# Side-chain swaps in a minibinder against a ChsH2 OB-fold protein

The binder covers a surface built from β-strands, short helices and loops on a bacterial ChsH2 C-terminal OB-fold domain-containing protein. Aliphatic and aromatic side chains share this surface with polar residues and exposed backbone groups. The binder is a 63-residue minibinder that meets it mainly through two helices.

Target sequence: MPPEVLSAPLIVEFPFTRSTGPVLGAFLTGLRERVVLGARGSDGRVLCPPAEYDPVTAEELTELVPLGRLGTVTTWAWNERPRPYQPLDTPFAWVLVRLDGADTALLHALDAPRHAVHTGLRVAIRWAEERSGAITDIACFEPAPDTAEGPAV

Starting binder sequence: MEEFEELEEYTEEQKRRIDDLKYPAEYQDDLYKDDPRILKMVKEALKDLAENLLEEIKEDLER

Computed backbone of the complex, before any changes:
Amino acid sequence: MPPEVLSAPLIVEFPFTRSTGPVLGAFLTGLRERVVLGARGSDGRVLCPPAEYDPVTAEELTELVPLGRLGTVTTWAWNERPRPYQPLDTPFAWVLVRLDGADTALLHALDAPRHAVHTGLRVAIRWAEERSGAITDIACFEPAPDTAEGPAV
Amino acid sequence: MEEFEELEEYTEEQKRRIDDLKYPAEYQDDLYKDDPRILKMVKEALKDLAENLLEEIKEDLER
């Protein structure tokens, strides 16, 4: 069989592949088990996805914080023509979602009709059926069934 | 995310939303580095998100 891959040198532009650091590794492993982890920095902020190093001190982060599956859309952009390798194959919104308890946002797809998407929309993680420890273990977000005005206090 | 480097005129709400964009952009290479097709897609998505946010901020400032 011909080695066509070897004849295309532009395909390998950066020959190195680094393994994920221990903090991101823990985050991805957690996703396999439907656990979302953030990391707490020295300023008390919870970073999700977590950074390997504290943005303030540059020291390795060690305090992992479990988060839930609910969050709020902080920014969105409509994707009318999904391309191969994207999380959904029908039109969807790219969103930044701040999970409850996180002080940073997570990028993913939102499976919702265009007219329902807005900043402030409450959303929940939809987990992939088969998970391998990758960001694709989150299949997408979807509108949350319970809103802020729903539950009695 | 160089479009947001001059932030002295933004409200605290606008600053938070800009920070939401900067954080994923800072870590996108590490999170997606094993698949260059996904990494490219993520960078394009973040660019679209940043352009939409910037346009919204510009409209708010002109009101």

All structures and outcomes described here are model predictions, and none has been checked by experiment. Each mutant is made from, and compared with, the best design so far, called the incumbent. Swaps always refer to binder residues.

## D48→F

The D48→F mutant's predicted affinity for the target is maintained. In binder helix 2, the aspartate only grazes target A77, whereas the phenylalanine packs against it. Other contacts lapse, including the hydrogen bond from binder N52 to the backbone of target W76, which may offset the gain. The starting design remains the incumbent.

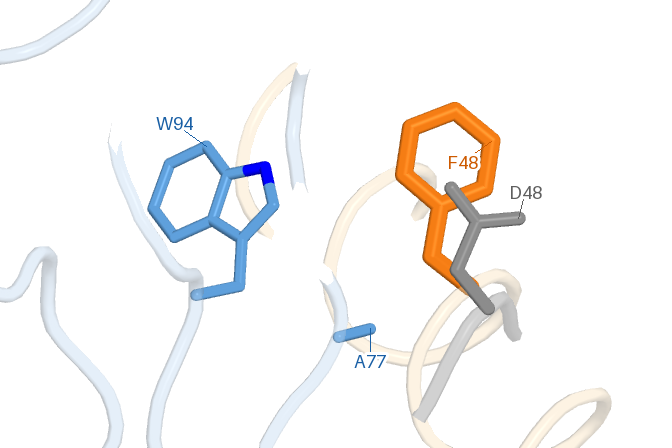
D48→F beside target A77 and W94, with the old side chain in gray, the new one in orange and target residues in blue. These views use one predicted model apiece and draw its polar contacts as dashes; a bond that most other predictions lack is treated as absent in the text.

## K33→I/D34→H

Judged against the incumbent, this mutant's predicted hold on the target is far looser. In the loop between the binder helices, K33 lies against target R18, despite their like charges, and hydrogen-bonds to the backbone of target S19. Binder D34 is at the fringe of the site. The mutant has no reliable modelled pose, so its contacts cannot be read. Losing the hydrogen bond or disturbing the loop could be responsible, and neither swap is kept.

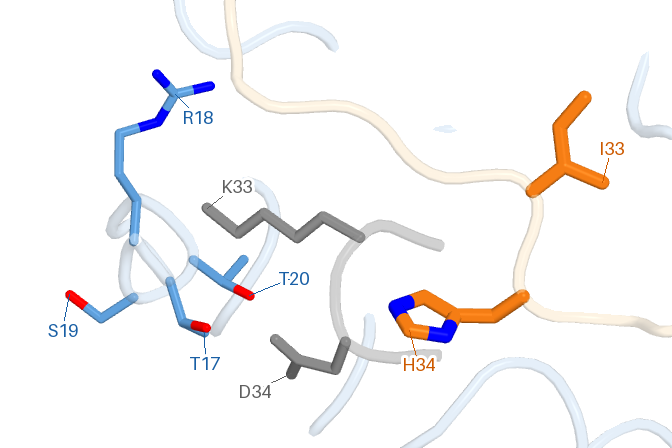
K33→I/D34→H laid onto the incumbent's pose, with target T17, R18, S19 and T20.

## R37→V/L46→F

Mutant R37→V/L46→F is predicted to behave as a binder equivalent to the incumbent. Both helix 2 positions keep their partners: valine packs on target Y85 as arginine does, and phenylalanine takes over from leucine on target L107. The larger ring finds no additional partner, and the incumbent stays.

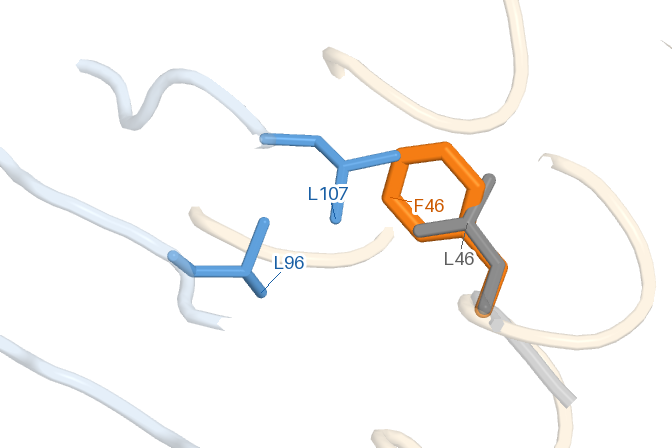
L46→F with target L96 and L107.

## P24→A/D30→E

Predicted binding of the target improves after P24→A/D30→E. In helix 1, alanine largely gives up the proline's contact with target L96, while the longer glutamate packs on target L24, which aspartate scarcely reaches. Binder Y27 gains contact with target P49, although binder D20 loses its hydrogen bond to target T74. Removing a mid-helix proline may relieve strain, but the two contributions cannot be separated. This mutant becomes the incumbent.

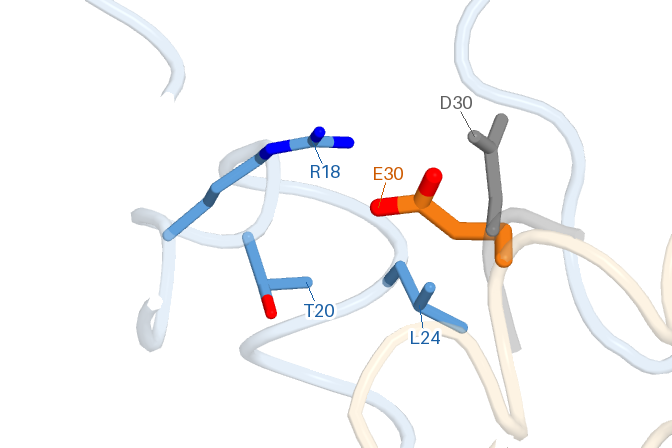
D30→E with target R18, T20 and L24.

## L31→V/D34→E

The L31→V/D34→E mutant's predicted affinity decreases. Valine retains the leucine's contacts with target L24 and I135 and adds target P49, while position 34 stays peripheral. Binder E30 loses its packing on target L24. The contacts offer no clear explanation, though β-branched valine generally suits a helix less well than leucine. The pair is dropped.

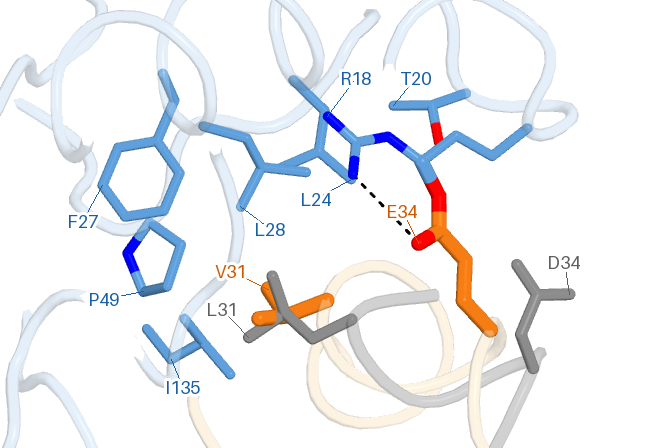
L31→V/D34→E with target T20, L24, P49 and I135 among the surrounding residues.

## M41→E

Relative to the incumbent, the M41→E mutant's modelled hold on the target is firmer. The helix 2 methionine rests against target R83, Y85 and Q86. Glutamate still packs on R83 and Q86, and adds a salt bridge to the former and a hydrogen bond to the latter. A carboxylate probably suits this loop because it satisfies polar groups that methionine merely covers. The swap is carried forward.

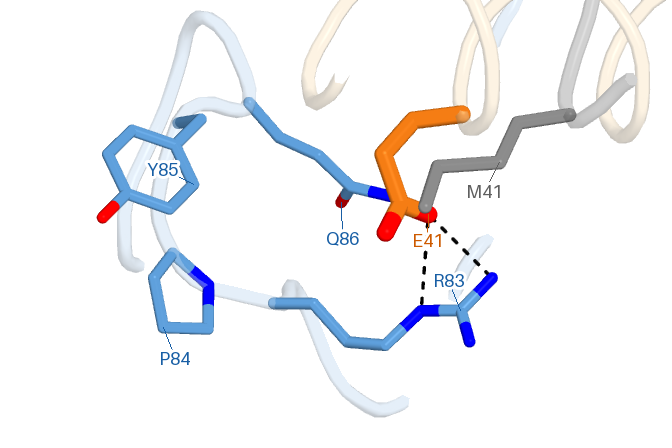
M41→E with target R83, P84, Y85 and Q86.

## Y32→M

Mutant Y32→M is expected to be a compromised binder. At the end of helix 1, both side chains pack on target I135, while binder V42 shifts from target W94 to L107. The broad, rigid ring may cover the isoleucine better than a flexible methionine, a difference that the shared contact would not reveal. Tyrosine is retained.

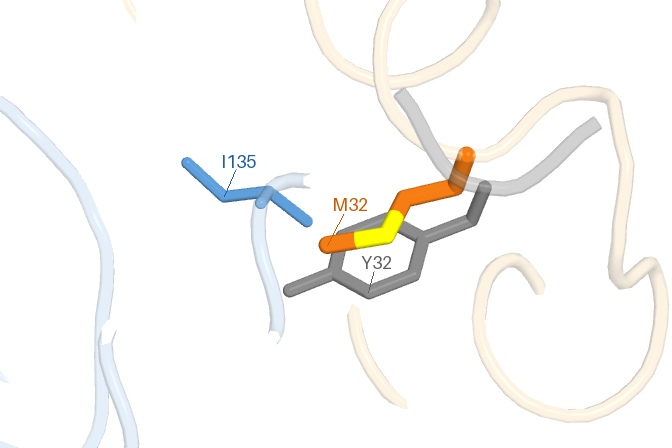
Y32→M with target I135.

## E26→W

Computed binding remains comparable after E26→W. The helix 1 glutamate has no stable target partner, whereas tryptophan reaches target A51 and P55. Meanwhile, binder E30 loses target L24 and binder V42 loses target W94. Added packing at the rim appears to trade against existing contacts, and the swap is not adopted.

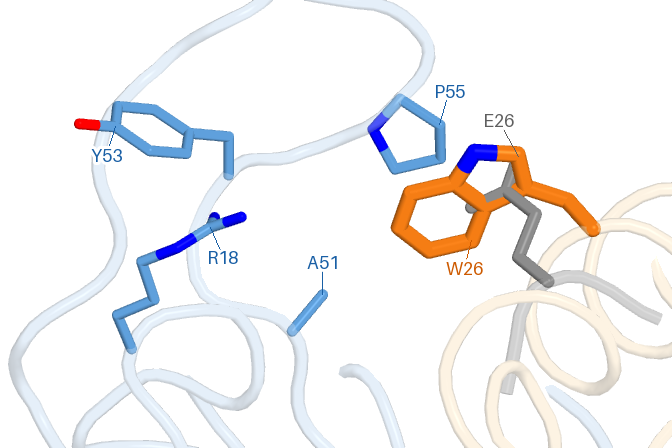
E26→W with target R18, A51, Y53 and P55.

## E8→K

The E8→K mutant's predicted affinity is maintained. Position 8 lies in the binder's N-terminal loop, where neither side chain holds a lasting contact with the target. That probably explains why reversing the charge matters so little. The incumbent is unchanged.

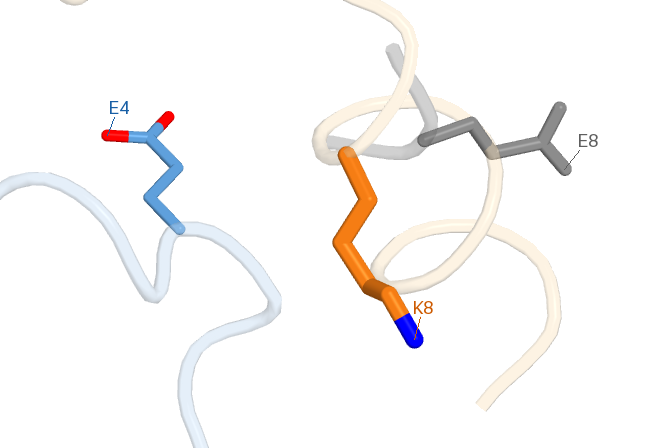
E8→K with target E4.

## E3→D/L7→I

Against the incumbent, this mutant's predicted hold is neither firmer nor looser. Both swaps are conservative and fall in the same N-terminal loop, with no persistent target contact before or after. Neither is carried forward.

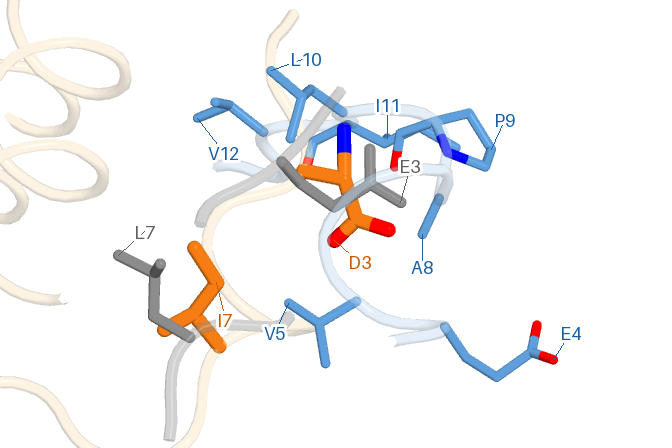
E3→D/L7→I with the target's N-terminal residues, including E4, V5, L10 and I11.

## A25→F/Y27→D

Mutant A25→F/Y27→D behaves in the model as a compromised binder. Position 25 in helix 1 engages the target with neither side chain. Binder Y27 packs on target L24 and P49 and hydrogen-bonds to the backbone of target P50 and A51, and aspartate preserves only the P49 contact. A short, charged group plausibly fits this nonpolar patch poorly, although the phenylalanine may also contribute. The incumbent stays.

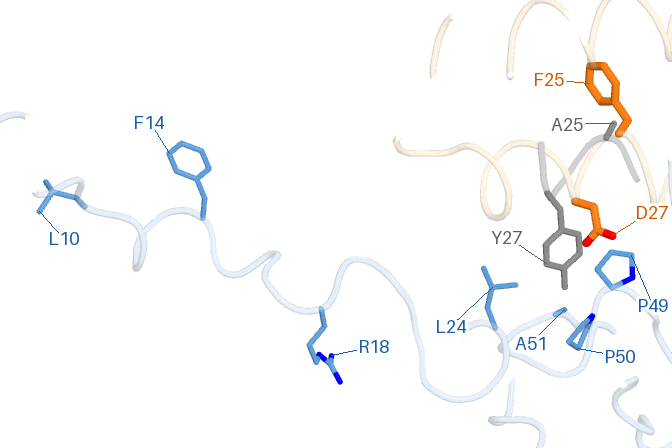
A25→F/Y27→D with target residues including L24, P49, P50 and A51.

## L21→T/D29→F

Predicted binding deteriorates after L21→T/D29→F. In helix 1, leucine packs on target L96, which the smaller threonine only brushes. Phenylalanine at the previously unengaged position 29 reaches target F14, P15 and T17, while binder Y27 loses target P49. New contacts at the edge may fail to repay lost hydrophobic packing on the strand, but neither swap is tested alone. Both are discarded.

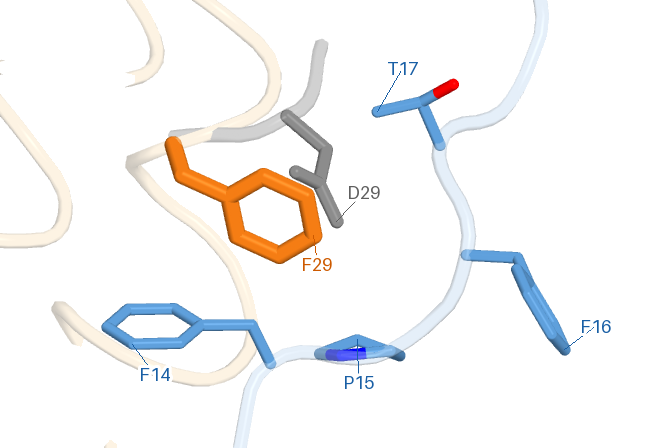
D29→F with target F14, P15, F16 and T17, the incumbent laid onto the mutant's pose.

## E5→S

The E5→S mutant's computed affinity is maintained. Neither glutamate nor serine settles against the target, consistent with the binder's N-terminal loop contributing little directly to the interface. The incumbent is retained.

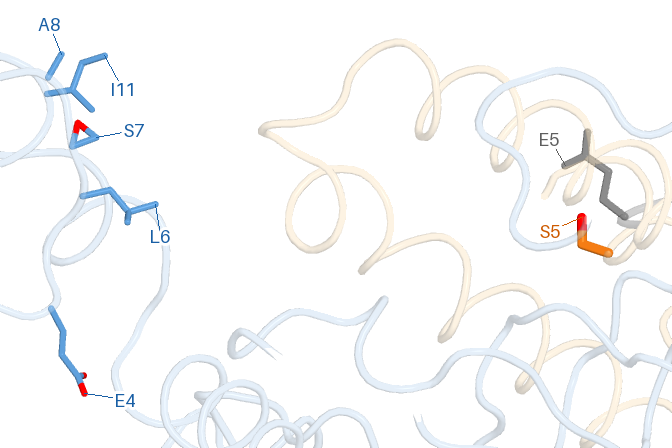
E5→S with target E4, L6, S7, A8 and I11.

## I18→V/D20→H/A45→E

Compared with the incumbent, this mutant's predicted hold is far looser. Position 18 has no regular target contact in either form. In helix 1, D20 hydrogen-bonds to target T74 and forms a salt bridge with target R98. Histidine loses both, keeps the packing on target A105, and adds contact with target T104 and a hydrogen bond to the target D103 backbone. In helix 2, glutamate replaces alanine against target W94, pressing a charge onto an aromatic surface. Either interface change could be costly, and all three swaps are dropped.

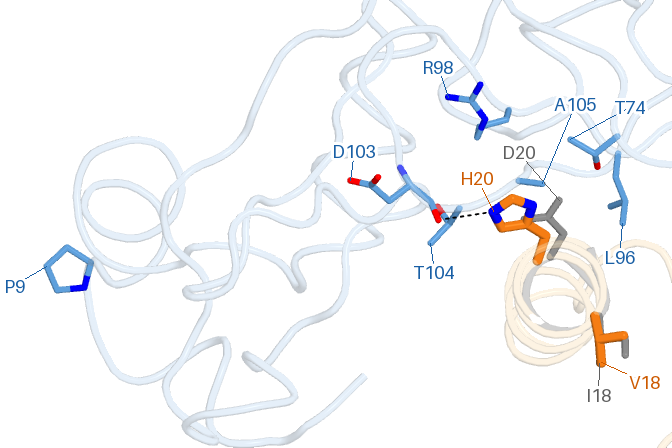
I18→V/D20→H with target residues including T74, R98, D103, T104 and A105.

## E2→H/I38→Q

Mutant E2→H/I38→Q is predicted to be an improved binder. Position 2 stays out of contact. In helix 2, isoleucine packs on target Y85 and Q86, and glutamine on Y85 alone. Binder E41 gains packing on target Y85, and binder L49 regains target W94. Helix 2 may seat better with a polar residue beside this loop, but the contacts do not establish a cause. Both swaps enter the incumbent.

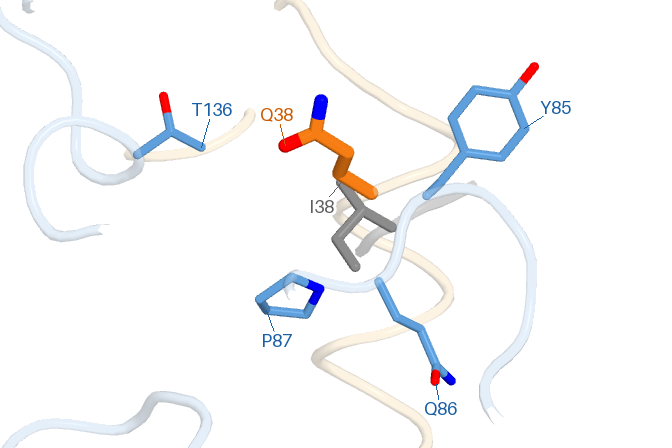
I38→Q with target Y85, Q86, P87 and T136.

## D20→M/Y27→M/R37→E

Modelled binding improves after D20→M/Y27→M/R37→E. M20 exchanges the aspartate's hydrogen bond and salt bridge for packing across target T74, R98, T104 and A105. M27 packs on target P49 and A51, whereas the tyrosine has no consistent contact in this incumbent. E37, like arginine, both packs on and hydrogen-bonds to target Y85.

Broader nonpolar contact by helix 1 is a plausible explanation, though no single swap can be credited. The salt bridge at position 20 appears dispensable here, so its loss alone is unlikely to explain the mutant containing D20→H. All three swaps are carried forward.

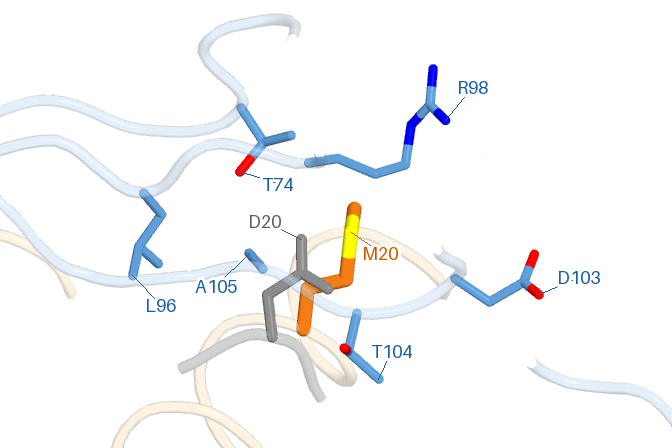
D20→M with target T74, L96, R98, D103, T104 and A105.

## E41→K

The E41→K mutant's predicted affinity decreases. Lysine forfeits the salt bridge to target R83, the hydrogen bond to target Q86 and the packing on that loop, leaving a hydrogen bond to the target P84 backbone. Binder E44 pairs with target R83 instead, apparently without making up the loss. Together with M41→E, this suggests that the site prefers an acid at position 41, and glutamate stays.

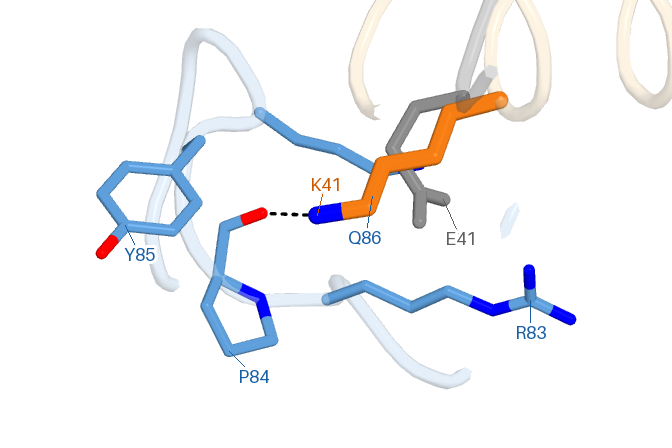
E41→K with target R83, P84, Y85 and Q86.

## D19→E/E30→G/L49→F

Judged against the incumbent, this mutant's expected hold is looser. E19 lacks the aspartate's salt bridge to target R45, and G30 gives up most of the contact with target L24. In helix 2, F49 keeps the leucine's partners, target T75, W76, A77, W94 and L96, and adds target V95 and L107. The lost ion pair, a helix-weakening glycine or crowding by the ring could each be responsible. None of the swaps is kept.

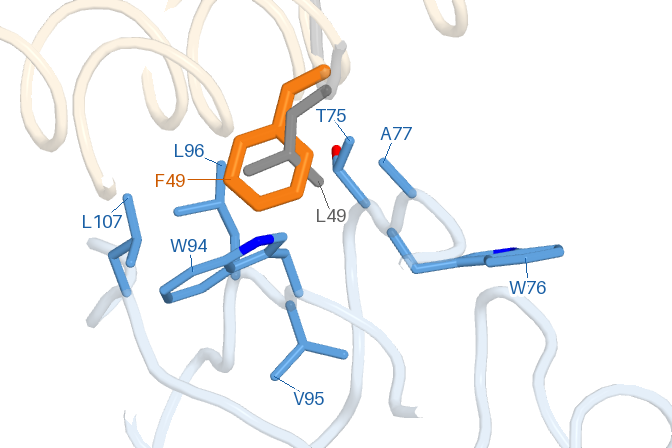
L49→F with target T75, W76, A77, W94, V95, L96 and L107.

## E30→F/L31→W

Mutant E30→F/L31→W is computed to be a compromised binder. F30 packs on target L24 as glutamate does. W31 keeps the leucine's contact with target P49, and adds target I135 and a hydrogen bond to the target P50 backbone. However, binder Y23, M27 and Q28 lose their packing on target L47, P49 and L107, respectively. Two adjacent bulky rings may displace the rest of helix 1, and the incumbent stands.

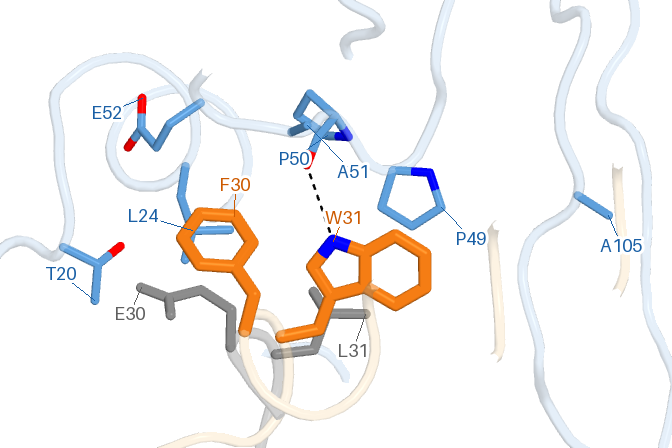
E30→F/L31→W with target residues including L24, P49, P50 and A51.

## The best design

The best design carries E2→H/D20→M/P24→A/Y27→M/D30→E/R37→E/I38→Q/M41→E. It is predicted to bind far better than the starting design, and its interface is modelled with confidence.

Final binder sequence: MHEFEELEEYTEEQKRRIDMLKYAAEMQDELYKDDPEQLKEVKEALKDLAENLLEEIKEDLER

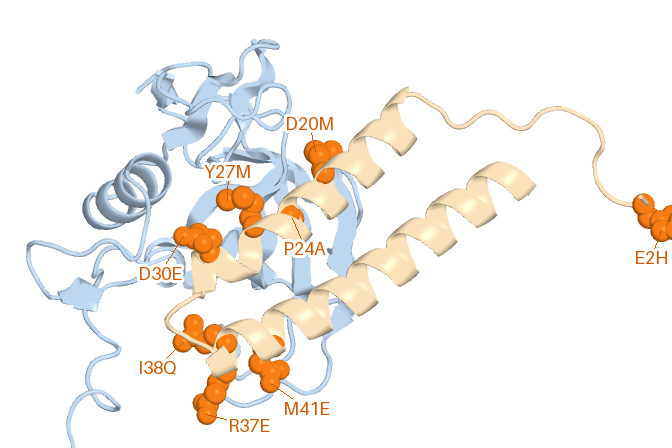
The whole final complex, with the target in pale blue, the binder in pale orange and side chains that differ from the start as orange spheres.

## What the target wants from a binder

The predictions favor hydrophobic side chains over the target's strands. Binder L21, V42, A45, L46 and L49 cover target W94, L96 and L107, and larger rings at 46 or 49 show no advantage in the combinations tried. Binder Y23 packs on target L47 and T104 and hydrogen-bonds to the backbone of target P49 and A51, although this position is never varied. Methionines at binder 20 and 27, alanine at 24 and glutamate at 30 are favored as parts of combined swaps.

The clearest single-position preferences are glutamate at binder 41, facing target R83 and Q86, and tyrosine over methionine at binder 32, facing target I135. Polar residues at binder 37 and 38 fit beside target Y85. The best design also retains the salt bridge from binder D19 to target R45, and hydrogen bonds from binder R17 and N52 to the target backbone.

The predictions argue against lysine at binder 41. With less certainty, because the swaps come in groups, they also disfavor changing the K33–D34 loop, placing acids at 27 or 45, shrinking L21, putting histidine at 20 or glycine at 30, and replacing L31 with a smaller or much larger residue. Swaps confined to the binder's N-terminal loop, or a lone aromatic added at the rim, bring no predicted gain.